# Fitting an antibody to a Sporomusa 8-oxo-dGTP diphosphatase

A phenylalanine on a loop, followed by two prolines, gave this site its most distinctive feature: a greasy patch beside a surface rich in charged side chains. The target was an 8-oxo-dGTP diphosphatase from Sporomusa, and the binder was an antibody Fv. All structures and binding effects described here were predicted by computation, and none was measured in a laboratory.

Target sequence: MKEVVAGLIKKNNKLLITRRTFPPELNGKWEFPGGKIEKNETPQQGLEREIFEELSMRVCAREHFMSVRHQHSRGPINLLFYWAEWVEGDAVLTDHDMFAWVDIHELNQYDLAPADAAVAQSLQIVSE

Starting design: VH: QVQLQQSRAELARPGASVKMSCKASGYGSSKAIIQWVKQRPGQALEWIGYINMAVDYAKNNQKFKDKATLTADKSSSTAYMQLSSLTSDDSAVYYCARKLLVYVYWGQGTTLTVSS VL: DIVLTQSPAILSVTPGDSVSLSCRASQSDDDDFHWYQQRSHESPRLLITYVEYRMSGIPSRFSGNGSGTDFTLNINSVETEDFGMYFCQQDLNRRWTFGGGTKLEIK

Folding the sequences together gives this model.
């Protein structure tokens, strides 16, 4: 089973989300940014590296928040959501066409991918 | 219009160094991630590494760690690759490429000939 | 490190034939597999992205499929413009791996 890490990246009490254009069924869906964990990486190391490579930002990964199992047409994926703090850099888009910094309570205004929507609901419950 | 324009063909002697360029234009060109690829005549494509211009960060294929140095000039949206200690094995066409979303844009290639 | 093994190395066909090109990965199971065409003296051209998605402008006679470690590029009714080299590629966190290529040539 593939493991993908995603970041709940905090800057000024807002979280970063990015909008996908691919595959076609996810076109226009928003997600918390992340990527695949490499061999010999912790999820936190993978998150920090992926955000640097994908968005040209430095973040400091923190603790695990939750995991979501997702059945993909090519097999199951385990999505690991970790807290992270923004350190430096403005997001530079390569794999996504938009980004936004969003208050937790406003995440429901965005068309989130299914797993990310479940995470957003959990975030709103935990934050009161 | 995303485009990559590479520098002209090079002729060099064994033991020398050359530095070739890849100028990016279009959306986000000053912050692009530029891939470098080697192809000897009649042979496969071989990944050399990439440079992330936004943060001046390069990652090399381990095979090319001591051969290729990847740099960039963000203000001119230009990536550079320096090849050192040239041998005949370095004679090849060198491509730069950029992935943006699902699209991959290729430069026209720079031919390097290393001859005695 | 991932190794991509393409077969056959050379595929000799007559225009109108249908063919399949194989690419096998040394490690399972990343859908970041792509197919490129390279005609003589040209830069590579992306045909198929993420195993099965045909790029805009690519004729419908090209298709891709596969899973795990085994991937296939199909060309239905080869046309004369299709002769050349075909490479599979994996993109793992911006690190690229290419297969050795299959030369599609006229019989």
């Amino acid at each position: 089973m593939k493991e993908v890490v995603a970041g709940l990246i905090k800057k000024n009490n807002k979280l970063l989300i990015t909008r996908r254009t691919f595959p076609p069924e996810l076109n226009g869906k928003w997600e918390f940014p992340g990527g695949k964990i490499e061999k010999n990486e912790t999820p936190q190391q993978g998150l920090e590296r992926e955000i640097f490579e994908e968005l040209s930002m430095r973040v400091c990964a923190r603790e695990h928040f939750m995991s979501v199992r997702h059945q993909h047409s090519r097999g199951p994926i385990n999505l690991l959501f970790y807290w992270a703090e923004w350190v430096e850099g403005d997001a530079v888009l390569t794999d996504h066409d938009m980004f936004a910094w969003v208050d937790i309570h406003e995440l429901n205004q965005y068309d989130l991918a299914p797993a990310d929507a479940a995470v957003a609901q959990s975030l709103q419950i935990v934050s009161e | 219009q995303v485009q990559l324009q590479q520098s002209r063909a090079e002729l060099a002697r064994p033991g020398a160094s050359v530095k070739m360029s890849c100028k990016a234009s279009g959306y986000g060109s000053s912050k692009a991630i530029i891939q470098w690829v080697k192809q000897r005549p009649g042979q496969a494509l071989e990944w050399i590494g990439y440079i992330n211009m936004a943060v001046d960060y390069a990652k090399n294929n381990q095979k090319f760690k001591d051969k290729a140095t990847l740099t960039a000039d963000k203000s001119s949206s230009t990536a550079y690759m320096q090849l050192s200690s040239l041998t005949s094995d370095d004679s090849a066409v060198y491509y730069c490429a950029r992935k943006l979303l699902v699209y991959v844009y290729w430069g026209q290639g720079t031919t390097l000939t290393v001859s005695s | 490190d991932i190794v991509l093994t393409q077969s056959p190395a050379i595929l000799s066909v007559t225009p109108g034939d249908s063919v399949s090109l194989s690419c096998r990965a040394s490690q399972s199971d990343d859908d970041d597999f792509h197919w490129y065409q390279q005609r003589s003296h040209e830069s590579p051209r992306l045909l198929i992205t993420y195993v099965e998605y045909r790029m805009s402008g690519i004729p419908s006679r090209f298709s891709g499929n596969g899973s795990g470690t085994d991937f296939t590029l199909n060309i239905n009714s080869v046309e004369t413009e299709d002769f050349g080299m075909y490479f599979c590629q994996q993109d793992l966190n911006r690190r690229w791996t290419f297969g050795g290529g299959t030369k599609l040539e006229i019989k």

Numbering runs sequentially along each chain, without any antibody convention. Binder residues are labelled heavy-chain or light-chain, and all others belong to the target.

At the start, light-chain Thr49, Tyr50 and Tyr53 joined heavy-chain Val102 around that phenylalanine, Phe22. The acidic light-chain CDR1 faced Lys36 and Arg74, while the basic light-chain CDR3 faced Glu38 and Asp95. Heavy-chain CDR2 covered Phe52, and heavy-chain Leu101 formed a backbone hydrogen bond with Thr94. Each trial made a pair of swaps in the working design, the best so far, and was compared with it.

## Trial 1

Phenylalanine in place of light-chain Tyr53, with threonine in place of light-chain Asn93, was predicted to weaken binding. The new ring still lay against Phe22 and Pro24 and also touched Pro23. The threonine gave up the asparagine's hydrogen bond to Glu38 for one to Glu50, and light-chain Asp30 stopped packing against Lys36. Leaving Glu38 may have been the cost, though the missing tyrosine hydroxyl could also have mattered. The starting sequence remained the working design.

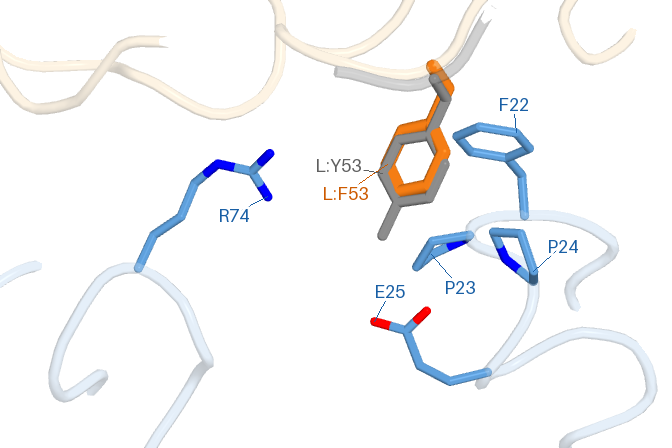
Phenylalanine (orange) in place of light-chain Tyr53 (gray), with target Phe22, Pro23, Pro24, Glu25 and Arg74 in blue. Throughout, dashed lines are the polar contacts of just the one model drawn; some don't hold up in repeat predictions, and the text doesn't count them.

## Trial 2

Aspartate in place of heavy-chain Tyr50 and glycine in place of light-chain Asp32 were computed to be unfavorable, and were dropped. The tyrosine had only grazed Glu53, and its replacement made no lasting contact. Glycine removed a salt bridge to Lys36, and light-chain Asp30 lost its bridge to the same lysine. New bridges from light-chain Asp29 to Lys36 and heavy-chain Lys59 to Glu53 apparently did not compensate.

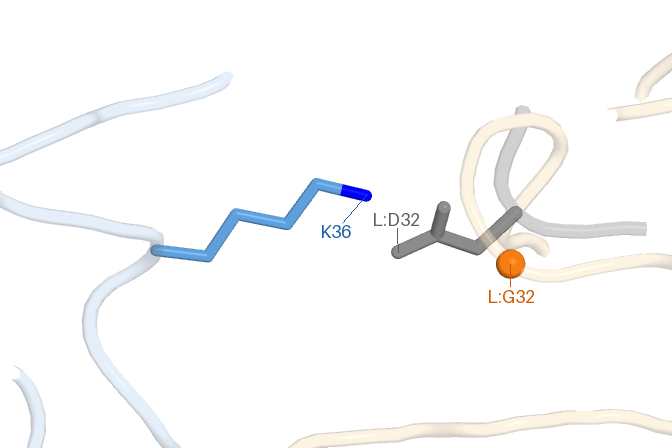
Glycine in place of light-chain Asp32, with target Lys36.

## Trial 3

Glutamate in place of light-chain Asp30, together with isoleucine in place of light-chain Tyr53, was predicted to destabilize the complex severely. The aspartate had paired with Lys36, and the tyrosine had covered Phe22 and Pro24. Glutamate keeps the charge but reaches farther, while isoleucine trades a flat ring for a branched side chain. The variant could not be placed reliably on the target, so neither explanation could be checked. Both swaps were discarded.

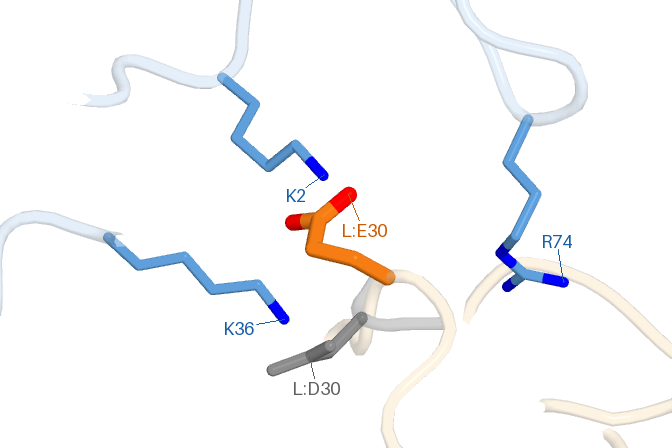
Glutamate in place of light-chain Asp30, with target Lys2, Lys36 and Arg74.

## Trial 4

Asparagine in place of heavy-chain Tyr50 and leucine in place of heavy-chain Tyr57 were predicted to be harmful, leaving the working design unchanged. The asparagine made no stable contact, and the leucine still rested on Phe52, perhaps less snugly than a ring. Heavy-chain Asn52 moved its hydrogen bond from Ser56 to the backbone of Glu53. Despite new polar contacts elsewhere, heavy-chain Leu100 left Thr94 and light-chain Arg95 lost Glu38, suggesting a disturbance well beyond the altered loop.

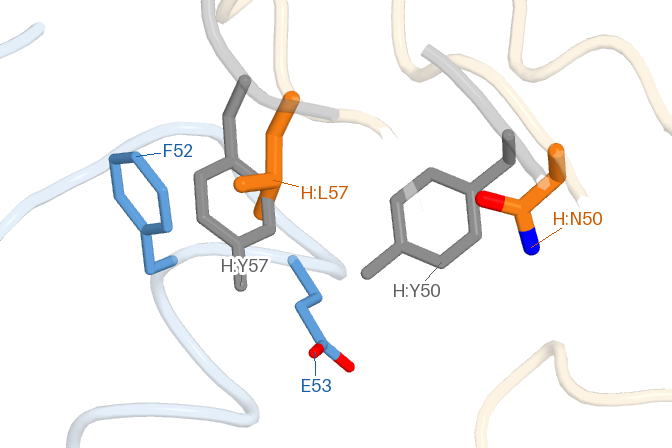
Leucine and asparagine in place of heavy-chain Tyr57 and Tyr50, respectively, with target Phe52 and Glu53.

## Trial 5

With isoleucine in place of heavy-chain Ala54 and tyrosine in place of heavy-chain Lys99, binding was predicted to weaken sharply. The alanine had brushed Ser56 and Val92, and the lysine had brushed Asp95. Added bulk may have crowded these margins, or a positive charge near Asp95 may have been missed, but no dependable model of the complex emerged to settle it. Neither swap was kept.

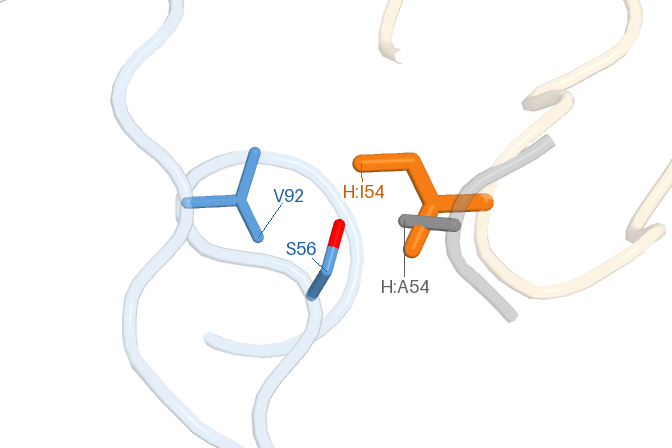
Isoleucine in place of heavy-chain Ala54, with target Ser56 and Val92.

## Trial 6

Proline in place of heavy-chain Val102, paired with phenylalanine in place of light-chain Asn93, was predicted to be deleterious and was set aside. Proline stayed on Phe22, but neighboring heavy-chain Leu101 lost its backbone bond to Thr94 and its contact with His96, plausibly because proline constrains the backbone. The phenylalanine spread over Lys36, Ile37, Glu38 and Arg49 without replacing the hydrogen bond to Glu38. Light-chain Arg94 also switched from Asp95 to Glu53, coming close to the like charge of Arg49.

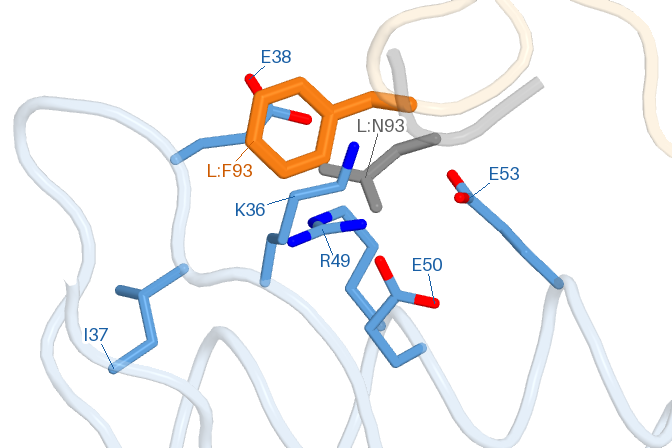
Phenylalanine in place of light-chain Asn93, with target Lys36, Ile37, Glu38 and Arg49.

## Trial 7

Leucine in place of heavy-chain Asn52 and isoleucine in place of light-chain Tyr53 were computed to be strongly unfavorable. Leucine packed against Phe52 and Glu53 but could not hydrogen-bond to Ser56, from which heavy-chain Val55 also withdrew. Isoleucine held Pro24 but lost Phe22, and light-chain Arg94 again approached Arg49. Both variants with this isoleucine fared very poorly, hinting that the patch preferred a ring, although each carried another swap. The working design stood.

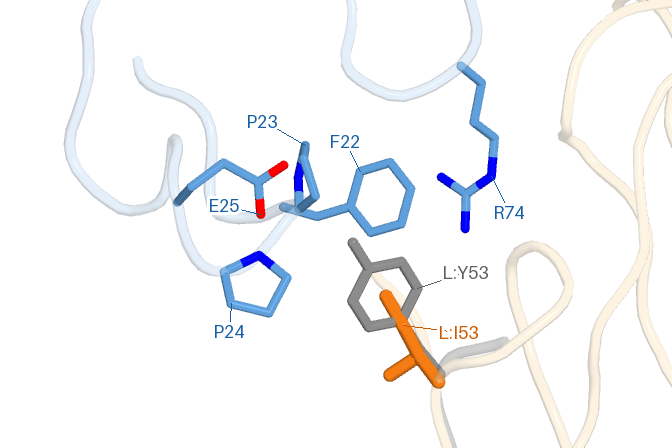
Isoleucine in place of light-chain Tyr53, with target Phe22, Pro23 and Pro24.

## Trial 8

Arginine in place of light-chain Asp31, along with asparagine in place of light-chain Asp32, was predicted to weaken binding greatly. The arginine lay against Arg74, as the aspartate had, but now set positive charge beside positive charge. The neutral asparagine lost the salt bridge to Lys36, and heavy-chain Leu100 slipped off Thr94. Making this loop less acidic probably suited its basic partners poorly, and the swaps were rejected.

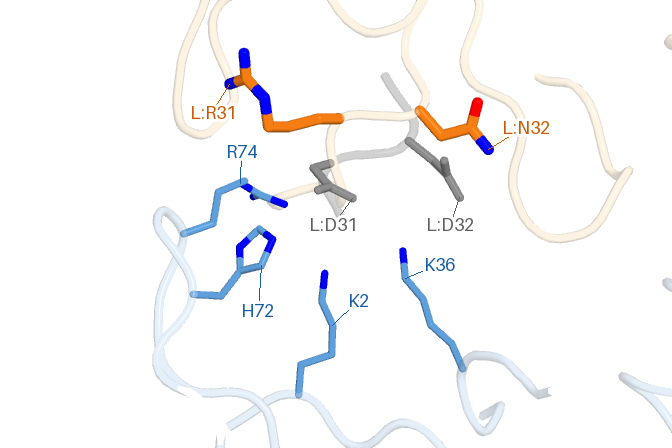
Arginine and asparagine in place of light-chain Asp31 and Asp32, respectively, with target Lys2, Lys36, His72 and Arg74.

## Trial 9

Tyrosine in place of light-chain Asn93 and histidine in place of light-chain Arg95 were predicted to destabilize the complex, and were not retained. The tyrosine packed against Lys36, Glu38, Arg49 and Glu50 and hydrogen-bonded to the Lys36 backbone. The histidine, shorter than arginine and usually neutral, made no lasting contact. Glu38 thus lost both the asparagine's hydrogen bond and the arginine's salt bridge, which probably outweighed the extra packing.

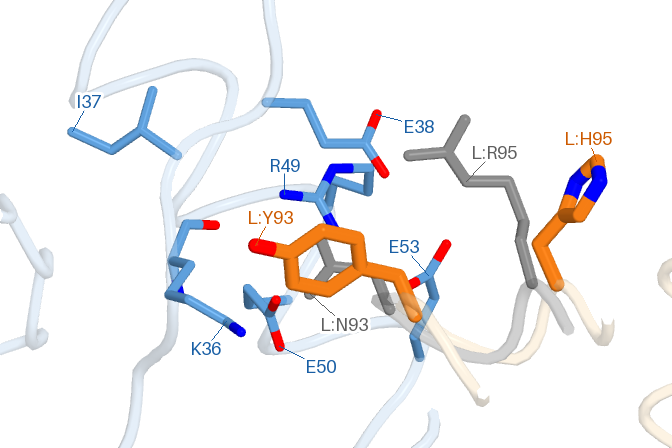
Tyrosine and histidine in place of light-chain Asn93 and Arg95, respectively, with target Lys36, Glu38, Arg49 and Glu50.

## Trial 10

Phenylalanine in place of light-chain Tyr50, with methionine in place of light-chain Arg94, was predicted to be very harmful. The tyrosine had rested on Phe22, and the arginine had lain along Glu53 and Glu54 while pairing with Asp95. Removing a positive charge from that acidic cluster seemed the likelier cause than removing a hydroxyl, but the modelled arrangement was too uncertain to tell. The starting sequence stayed in place.

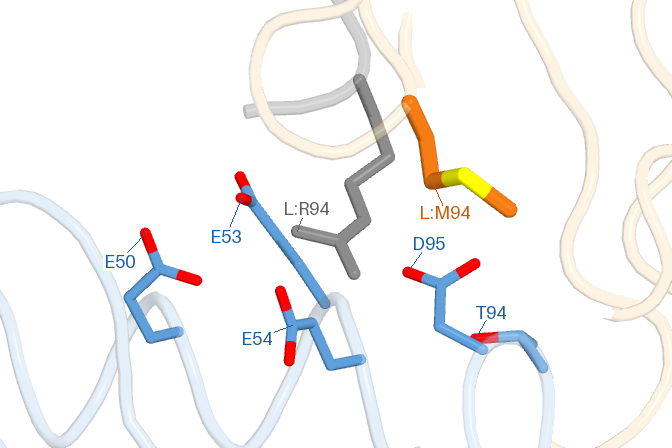
Methionine in place of light-chain Arg94, with target Glu50, Glu53, Glu54, Thr94 and Asp95.

## Trial 11

Threonine in place of heavy-chain Ile33 and histidine in place of light-chain Asn93 were predicted to strengthen binding, and both entered the working design. The isoleucine had only skimmed Glu53 and Thr94, and the threonine made no stable contact. The histidine kept a hydrogen bond to Glu38, added bonds to Arg49 and Glu50, and packed against Lys36, Glu38 and Arg49.

A small ring that can both donate and accept hydrogen bonds seemed well suited to these mixed charges. The threonine, phenylalanine and tyrosine tried there had all given up the bond to Glu38. Still, histidine was never tested alone, so the gain belonged to the pair.

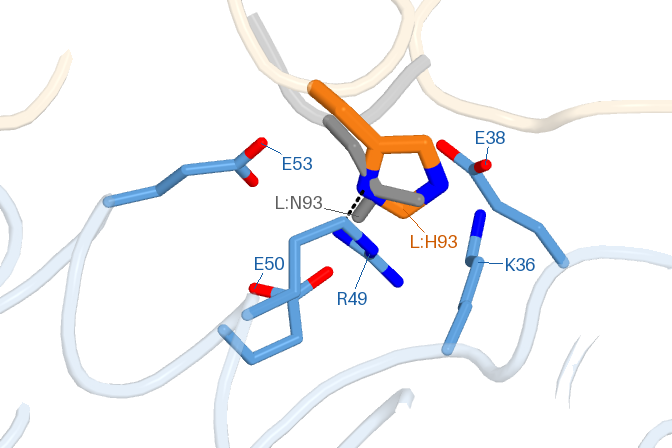
Histidine in place of light-chain Asn93, with target Lys36, Glu38, Arg49, Glu50 and Glu53.

## Trial 12

Threonine in place of heavy-chain Ala58, together with glutamate in place of heavy-chain Tyr103, was predicted to be beneficial. Neither position, in CDR2 and CDR3 respectively, held a steady contact with the target before or after, so the contacts offered no explanation. Both swaps were carried forward.

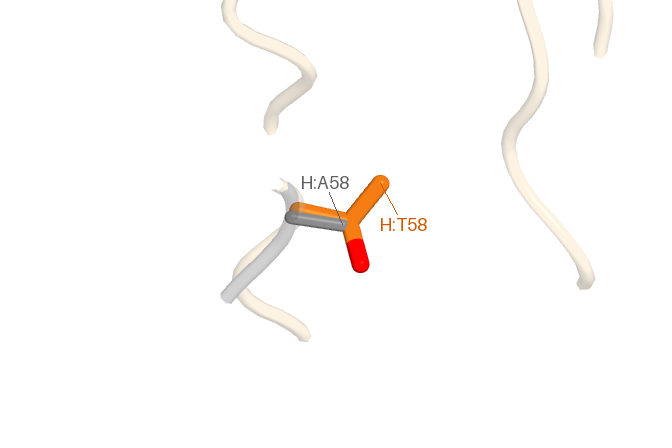
Threonine in place of heavy-chain Ala58, with no target residue near enough to show.

## Trial 13

Asparagine in place of heavy-chain Gly28 and glutamate in place of light-chain Asp32 were predicted to stabilize the complex, and joined the working design. The asparagine just grazed Val92, where glycine had made no stable contact. The aspartate had by now lost its bridge to Lys36, and glutamate did not restore it. Unlike the glycine and asparagine tried earlier at that position, it preserved the loop's negative charge, but the source of the gain remained unclear.

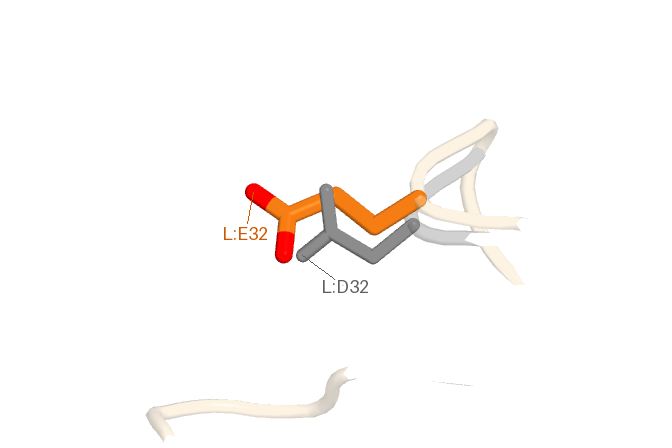
Glutamate in place of light-chain Asp32, with no target residue near enough to show.

## Trial 14

Histidine in place of heavy-chain Asn28, with glycine in place of light-chain Arg95, was computed to be highly unfavorable. The histidine lost the faint contact with Val92. Glycine abolished the salt bridge to Glu38, while light-chain His93 stopped packing on Glu38 and lost its hold on Arg49. The arginine may therefore have helped position its neighbor as well as supplying charge. Neither swap was adopted.

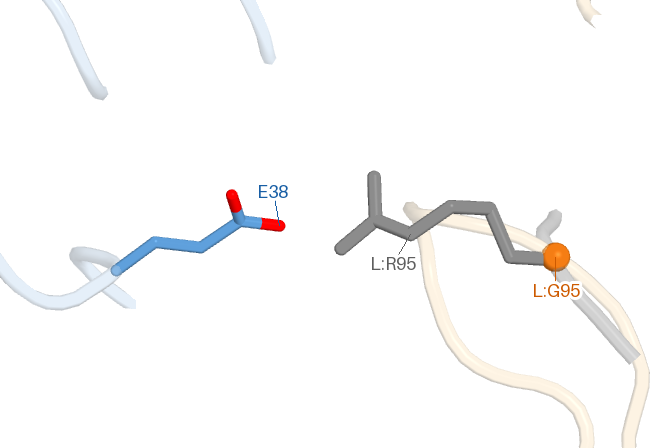
Glycine in place of light-chain Arg95, with target Glu38.

## Trial 15

Valine in place of heavy-chain Tyr57 and histidine in place of light-chain Arg95 were predicted to weaken binding, and were dropped. Valine still touched Phe52, though it offers less surface than tyrosine. Histidine again failed to bridge to Glu38, and new contacts between light-chain His93 and Glu53 apparently did not make up the difference.

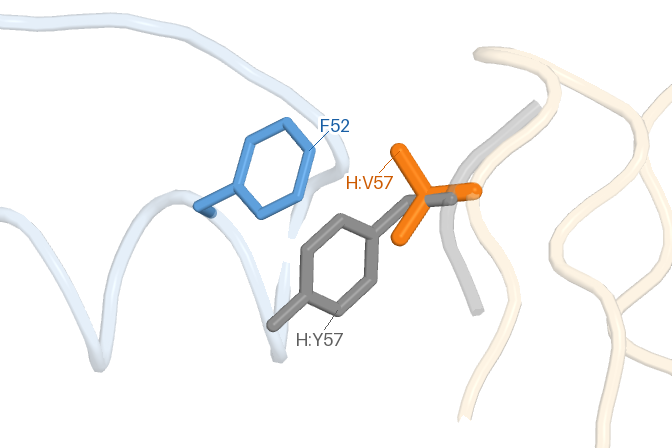
Valine in place of heavy-chain Tyr57, with target Phe52.

## The resulting design

The best design came from trial 13. It carried heavy-chain Asn28, Thr33, Thr58 and Glu103 with light-chain Glu32 and His93. It was predicted to bind much more strongly than the starting design, and its interface was modelled with confidence.

Final design: VH: QVQLQQSRAELARPGASVKMSCKASGYNSSKATIQWVKQRPGQALEWIGYINMAVDYTKNNQKFKDKATLTADKSSSTAYMQLSSLTSDDSAVYYCARKLLVEVYWGQGTTLTVSS VL: DIVLTQSPAILSVTPGDSVSLSCRASQSDDDEFHWYQQRSHESPRLLITYVEYRMSGIPSRFSGNGSGTDFTLNINSVETEDFGMYFCQQDLHRRWTFGGGTKLEIK

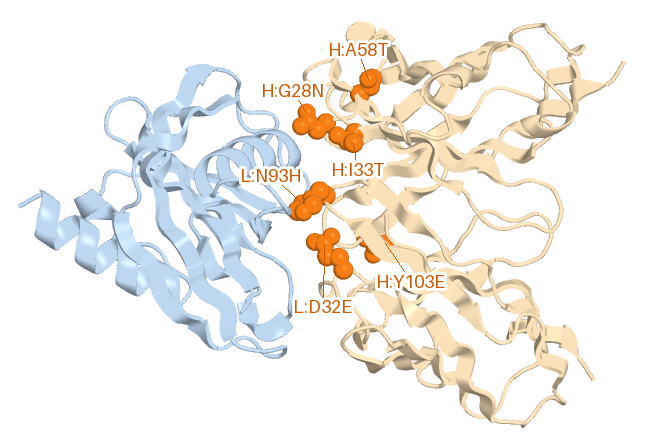
The whole final complex, with the target in pale blue, the binder in pale orange and side chains that differ from the start as orange spheres.

## What this target wants from a binder

The predictions favored matching the target's charges patch by patch. That meant light-chain Asp30 and Asp31 against Lys36 and Arg74, an acid kept at light-chain position 32, and light-chain Arg94 and Arg95 against Asp95 and Glu38. Among Glu38, Arg49 and Glu50, they favored a compact hydrogen-bonding ring, light-chain His93.

For the greasy surfaces, they favored light-chain Tyr50 and Tyr53 with heavy-chain Val102 around Phe22, and heavy-chain Tyr57 with Val55 on Phe52. The favored designs also kept the hydrogen bond from heavy-chain Asn52 to Ser56 and the backbone bond from heavy-chain Leu101 to Thr94.

The predictions argued against stripping those charges, putting a base beside Arg74, replacing the interface tyrosines with aliphatic side chains, placing proline next to the backbone bond, or trading hydrogen bonds for packing alone. Since every swap came with a partner, each of these preferences remained an inference from pairs.